# A Nanobody Against an Acidic Helix of L-Dopachrome Isomerase

A surface rich in glutamate is hard to bind, because a carboxylate that gives up its water needs a polar partner in return. This was the problem posed by a site on L-dopachrome isomerase from Panagrolaimidae, where an acidic helix lay among loops bearing glutamine and proline. All structures and binding effects described here were computed, not measured.

Target sequence: MPVVVFSTDRQLPKEFDQKFVEFLGKTLNKPPENIFVKINDNQRLTLGGTQSPQGTAILEIKAVGIFNPVSNAEFSQKISEHLSEEIQIPPQRILIEFIDLNPSFVGKAGTTIEKLLSRQ

Starting nanobody: EVQLVESGGGTVQPGGSLRLSCEVSGTTLKIIYMGWDRQAPGKQRELVATINTKGVTNYADSVKGRFAISRDKDKNTVYLEMNNLKPEDTAVYYCDVLLLDPPRKEFIRSWGQGTQVTVSS

Predicted starting complex, target first:
Amino acid sequence: MPVVVFSTDRQLPKEFDQKFVEFLGKTLNKPPENIFVKINDNQRLTLGGTQSPQGTAILEIKAVGIFNPVSNAEFSQKISEHLSEEIQIPPQRILIEFIDLNPSFVGKAGTTIEKLLSRQ
Amino acid sequence: EVQLVESGGGTVQPGGSLRLSCEVSGTTLKIIYMGWDRQAPGKQRELVATINTKGVTNYADSVKGRFAISRDKDKNTVYLEMNNLKPEDTAVYYCDVLLLDPPRKEFIRSWGQGTQVTVSS
Repeated sequence: MPVVVFSTDRQLPKEFDQKFVEFLGKTLNKPPENIFVKINDNQRLTLGGTQSPQGTAILEIKAVGIFNPVSNAEFSQKISEHLSEEIQIPPQRILIEFIDLNPSFVGKAGTTIEKLLSRQ
Repeated sequence: EVQLVESGGGTVQPGGSLRLSCEVSGTTLKIIYMGWDRQAPGKQRELVATINTKGVTNYADSVKGRFAISRDKDKNTVYLEMNNLKPEDTAVYYCDVLLLDPPRKEFIRSWGQGTQVTVSS
């Protein structure tokens, strides 16, 4: 169950959220209905203490069991390409943090992800 | 190699109009977005406008409502229509392209040589 926090200083169009969830589903190989996304647009963001007319984005992706050095490099390239294409932020101003989660430390539906997975 | 051919600069009076164009050629790399930056004397280069391959645009606040960016999909050409020009629009305008090299997984940003726009009162 990925948990995604996306922050940007750009104002995002209405259709961005649906497109982004669909894109994340394909990229992470996870059902889009199982992806939690928090979107913070119009944020005050700086790199090196300055705001950018070109835009800035910080993305935090938390997930169980999909992150490793090889896949993370691929995720970074695909996500940066998608964001640069959709909202024209240069890749040099996109920062992505990949966070591996312990499934017993993730609660969902009144239980843990570990317990949900063990029922199969 | 990527080649960016800019045209359309010149001198106009305040309130006038100009149309810049830039043709991108000499590359098989994927174009992610195209656009225009500008740099006035003694100032930092700033973004003016961008457009992606689906026609989604972004504008600097200082030019919204006066400038319009567009593209010709058949020619990989980007245009900037500049209307109601003001002396503060005087700058060198640069074509700005973001490319992707998928085999190397590298982004490449390329600028043209620039074209001068002068708005004299």

Residues were numbered sequentially along each chain, without an antibody numbering scheme. Each mutant was made from, and compared with, the best design so far, called the parent sequence.

## The helix face and its flanks

K30T+T53V was predicted to be a far worse binder. In the parent sequence, the binder's CDR1 Lys30 formed a salt bridge with target Glu81, and CDR2 Thr53 hydrogen-bonded to target Glu85. Threonine lacks the charge and valine the hydroxyl, which may explain why the mutant could not be placed reliably on the target.

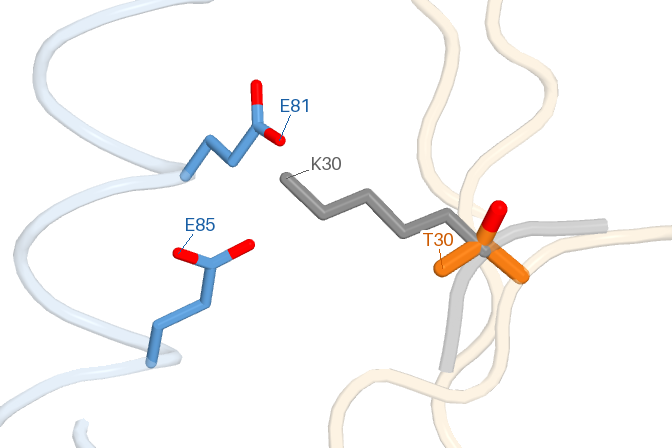
K30T near target Glu81 and Glu85, with the old side chain gray, the new one orange and target residues blue. Dashes in these pictures mark polar contacts in a single prediction; only those that persist from model to model count as bonds in the text.

Under T50H+F107I, the modelled interface became much weaker. CDR2 Thr50 had rested against target Gln88, while CDR3 Phe107 had covered target Ser80, Glu81 and Pro91. Histidine may have crowded the first site, or isoleucine may have underfilled the second.

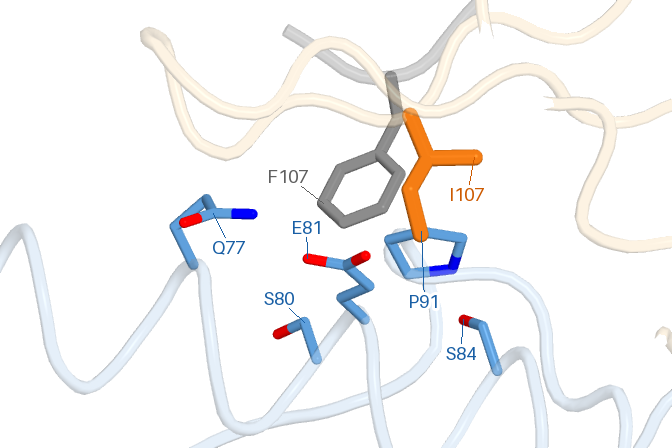
F107I overlaid on the parent pose, near target Gln77, Ser80, Glu81, Ser84 and Pro91.

K54D+L100Y made predicted binding far weaker. CDR2 Lys54 had formed a salt bridge with target Glu86, so aspartate plausibly turned attraction into repulsion. Tyrosine also added bulk where CDR3 Leu100 had leaned on target Glu81.

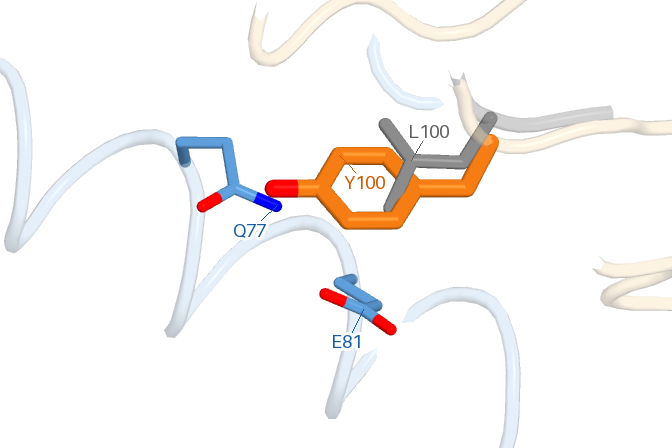
L100Y overlaid on the parent pose, near target Gln77 and Glu81.

Versus the parent sequence, T53D+F107H was predicted to be much the weaker binder. Aspartate replaced the hydrogen-bond donor facing target Glu85 with a like charge. Histidine kept a ring at binder position 107, but a smaller, more polar one that perhaps suited target Pro91 less well.

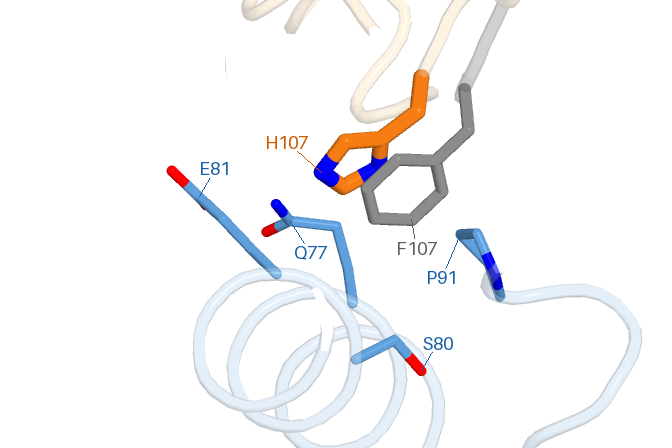
F107H overlaid on the parent pose, near target Gln77, Ser80, Glu81 and Pro91.

L98I+F107G also came out as a far worse binder in the model. CDR3 Leu98 and Phe107 had both touched target Pro91. Reshaping one side chain and removing the other probably stripped nonpolar cover from the proline.

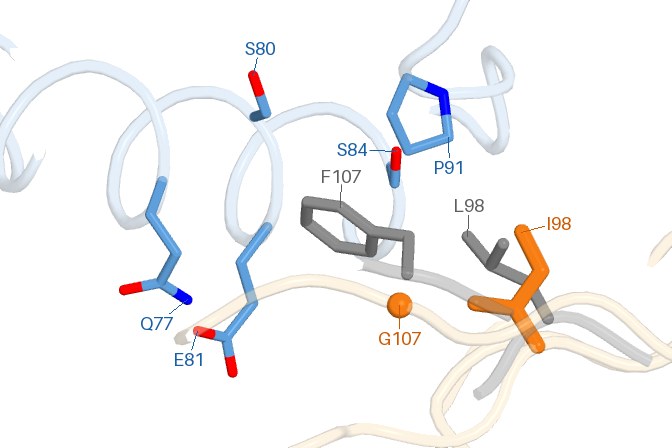
F107G and L98I overlaid on the parent pose, near target Gln77, Ser80, Glu81, Ser84 and Pro91.

With I32P+F107I, the computed interface weakened sharply. CDR1 Ile32 had lain across target Glu81, Ser84 and Glu85, and proline may have distorted its loop. The second swap again removed the binder's ring from beside target Pro91.

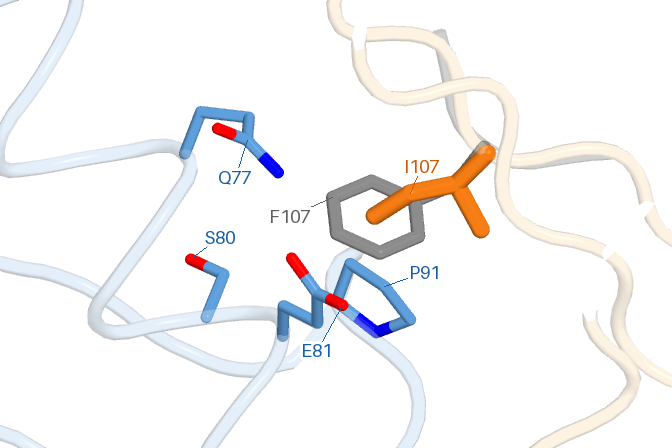
F107I overlaid on the parent pose, near target Gln77, Ser80, Glu81 and Pro91.

N52H+L100I greatly reduced predicted binding. CDR2 Asn52 had hydrogen-bonded to the backbone of target Glu85 and touched Gln88, an arrangement that a bulkier ring might not reproduce. The swap at binder position 100, beside target Glu81, only moved a branch point.

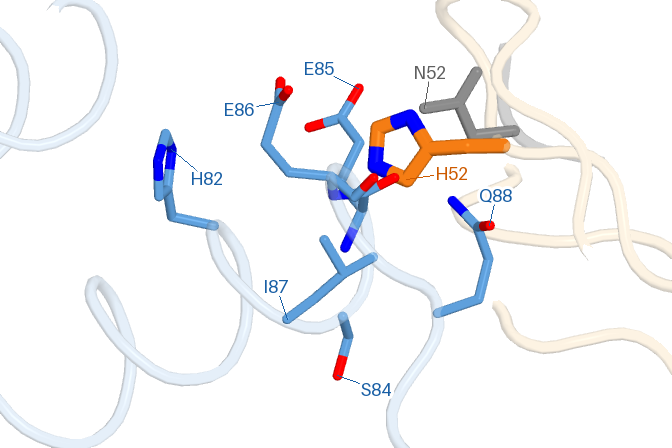
N52H overlaid on the parent pose, near target His82, Ser84, Glu85, Glu86, Ile87 and Gln88.

Against the parent sequence, K105S+F107T was expected to bind far more weakly. Both swaps shortened CDR3 side chains, probably withdrawing Lys105 from target Gln77 and uncovering Ser80, Glu81 and Pro91. Every replacement of Phe107 had fared badly, although always alongside another swap. None of the mutants so far had a dependable binding pose, so the starting sequence remained the parent.

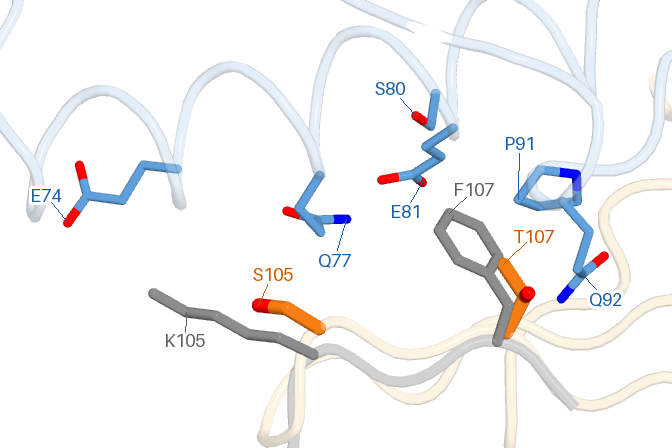
F107T and K105S overlaid on the parent pose, near target Glu74, Gln77, Ser80, Glu81, Pro91 and Gln92.

## CDR2 and the end of the helix

V56N+N58Y was predicted to be a better binder and became the parent sequence. In CDR2, Asn58 had touched only target Arg10, whereas Tyr58 also reached Ile87 and Gln88. Asn56, like the valine before it, merely grazed target Glu86 and Gln88. The contacts suggested that the broad ring helped by spanning the helix end and a neighboring loop, but neither swap was tested alone.

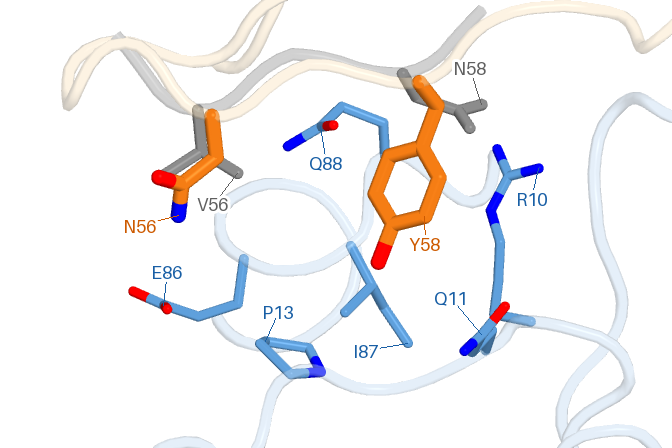
N58Y and V56N near target Arg10, Gln11, Pro13, Glu86, Ile87 and Gln88.

Under I51L+T53N, the predicted interface became far weaker, with no reliable pose. CDR2 Ile51 had only brushed target Gln88, so the contacts said little about that swap. Asparagine, unlike the valine and aspartate tried at position 53, could still donate a hydrogen bond to target Glu85, so threonine's shape may also have mattered.

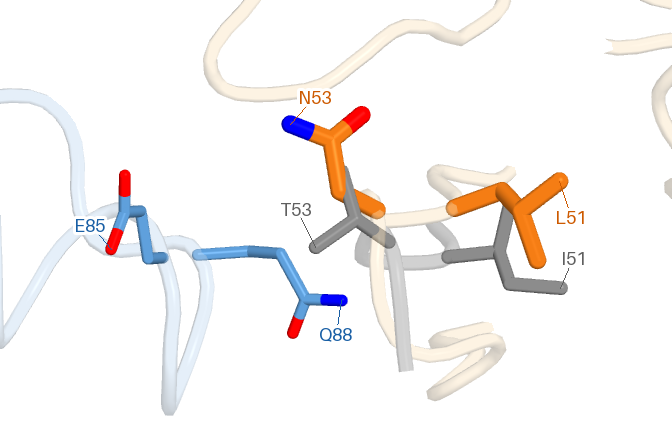
T53N and I51L near target Glu85 and Gln88.

N52K+L100E made modelled binding much weaker and left the pose uncertain. Lysine might seem suited to an acidic helix, but the binder's Asn52 had bonded to the backbone of Glu85, where precise reach probably mattered more than charge. The new Glu100 also put a negative charge beside target Glu81.

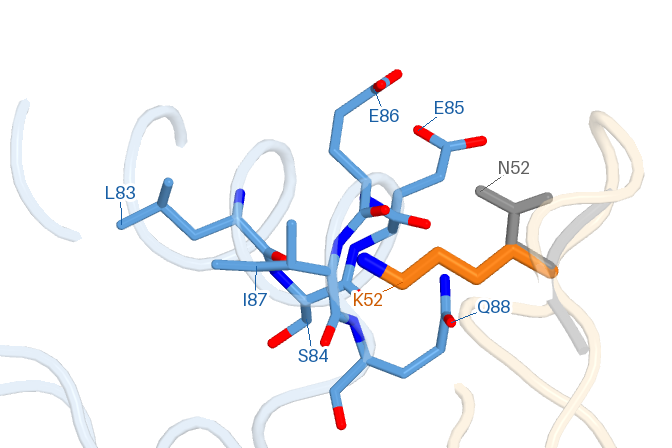
N52K overlaid on the parent pose, near target Leu83, Ser84, Glu85, Glu86, Ile87 and Gln88.

Compared with the parent sequence, T50A+L98Y was predicted to be much the poorer binder, again without a dependable pose. Alanine offered target Gln88 less surface than threonine had, and no hydroxyl. Tyrosine may have been too large for the space that the binder's Leu98 occupied against target Pro91.

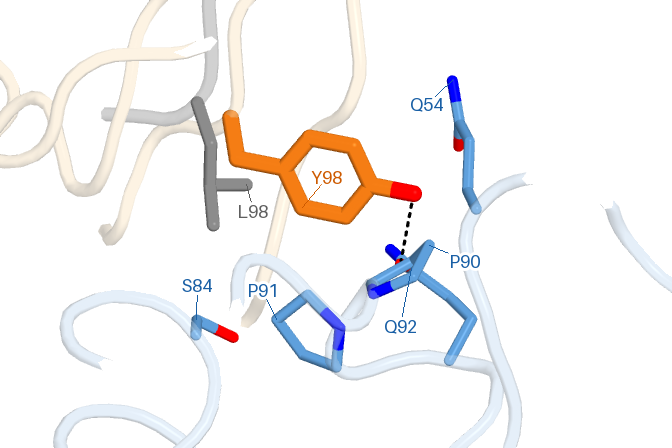
L98Y near target Gln54, Ser84, Pro90, Pro91 and Gln92.

## CDR1 and CDR3 around the glutamates

I32L+P102H was a better binder by prediction, and both swaps were carried forward. CDR3 Pro102 had made no lasting target contact, but His102 hydrogen-bonded to target Glu81. In CDR1, Leu32 kept isoleucine's contact with target Glu85 and lost the one with Ser84. The binder's Asn52 also gained a hydrogen bond to the backbone of target Glu86. The new polar contacts plausibly explained the gain, though it could not be assigned to one swap.

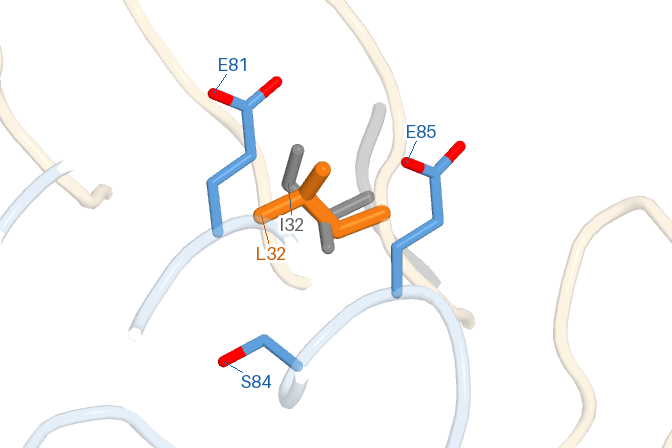
I32L near target Glu81, Ser84 and Glu85.

With L32F+Y33K, the computed interface became far weaker, and no convincing pose emerged. Phenylalanine added bulk where Leu32 had met target Glu85, and lysine removed the CDR1 ring that had lain against target Ser84 and Gln88. A positive charge near the helix was evidently not enough to compensate.

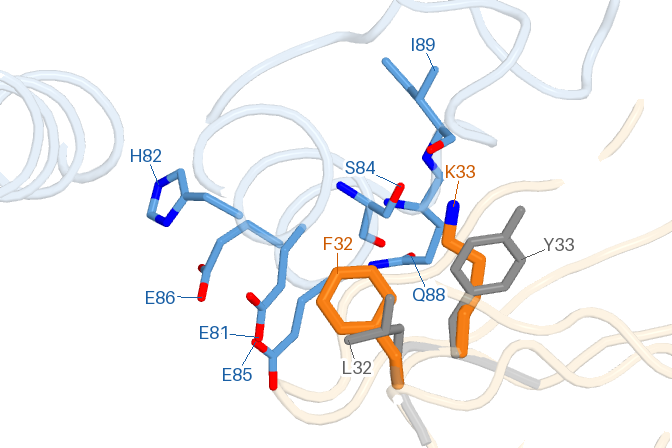
Y33K and L32F overlaid on the parent pose, near target Glu81, His82, Ser84, Glu85, Glu86, Gln88 and Ile89.

L100I+I108V strengthened predicted binding, and both CDR3 swaps were kept. Ile100 touched target Glu81 as leucine had, and neither residue at position 108 made steady contact. The binder's His102, however, now nestled against Glu81, suggesting a subtle adjustment of the loop. This result also hinted that N52H had been the main liability in N52H+L100I, although the parent sequences differed.

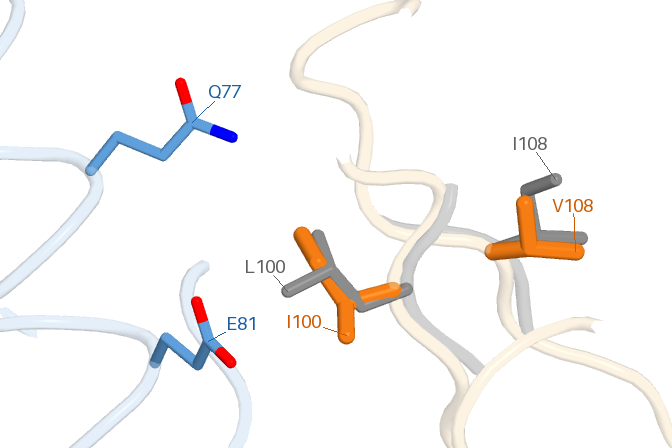
L100I and I108V near target Gln77 and Glu81.

## What the target asks of a binder

The best design combined I32L+V56N+N58Y+L100I+P102H+I108V. It was predicted to bind far better than the starting nanobody, with a confidently modelled interface.

Final sequence: EVQLVESGGGTVQPGGSLRLSCEVSGTTLKILYMGWDRQAPGKQRELVATINTKGNTYYADSVKGRFAISRDKDKNTVYLEMNNLKPEDTAVYYCDVLLIDHPRKEFVRSWGQGTQVTVSS

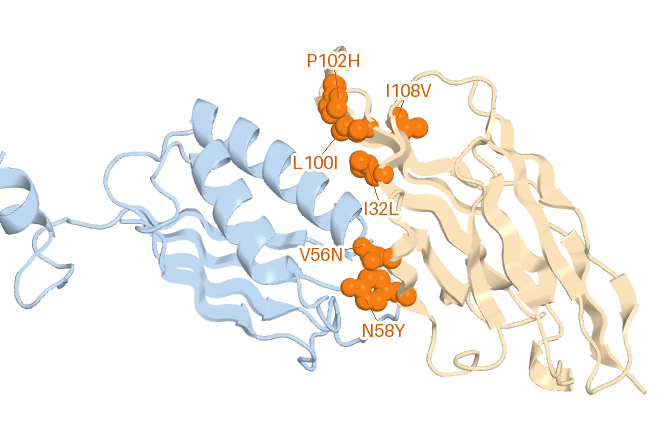
The final complex, with the target pale blue, the binder pale orange and side chains that differ from the start as orange spheres.

Along the helix, the predictions favored positive charges and hydrogen-bond donors. In the final model, binder Lys30 paired with target Glu81 and Glu85, His102 bonded to Glu81, and Lys54 paired with Glu86, despite lying near target Lys19. Aliphatic Leu32 and Ile100 lay against the glutamate side chains, while Lys105 reached target Gln77.

At the helix end, small polar residues were preferred: binder Asn52 for the target backbone and Thr50 for Gln88. Thr53 also seemed worth keeping, although its bond to Glu85 was absent from the final model.

Broader surfaces were best matched by rings and nonpolar side chains. Binder Tyr33 covered target Ser84 and Gln88, and Tyr58 spanned Arg10, Ile87 and Gln88 while bonding to the Gln11 backbone. Phe107 and Leu98 shared target Pro91, and framework Leu47 met Pro53 and Gln54.

The predictions disfavored acidic residues facing the glutamates, loss of the rings at binder positions 33 and 107, and extra bulk at 32, 50, 52, 98 or 100. Because every mutant carried paired swaps, each of these position-specific preferences remained an inference.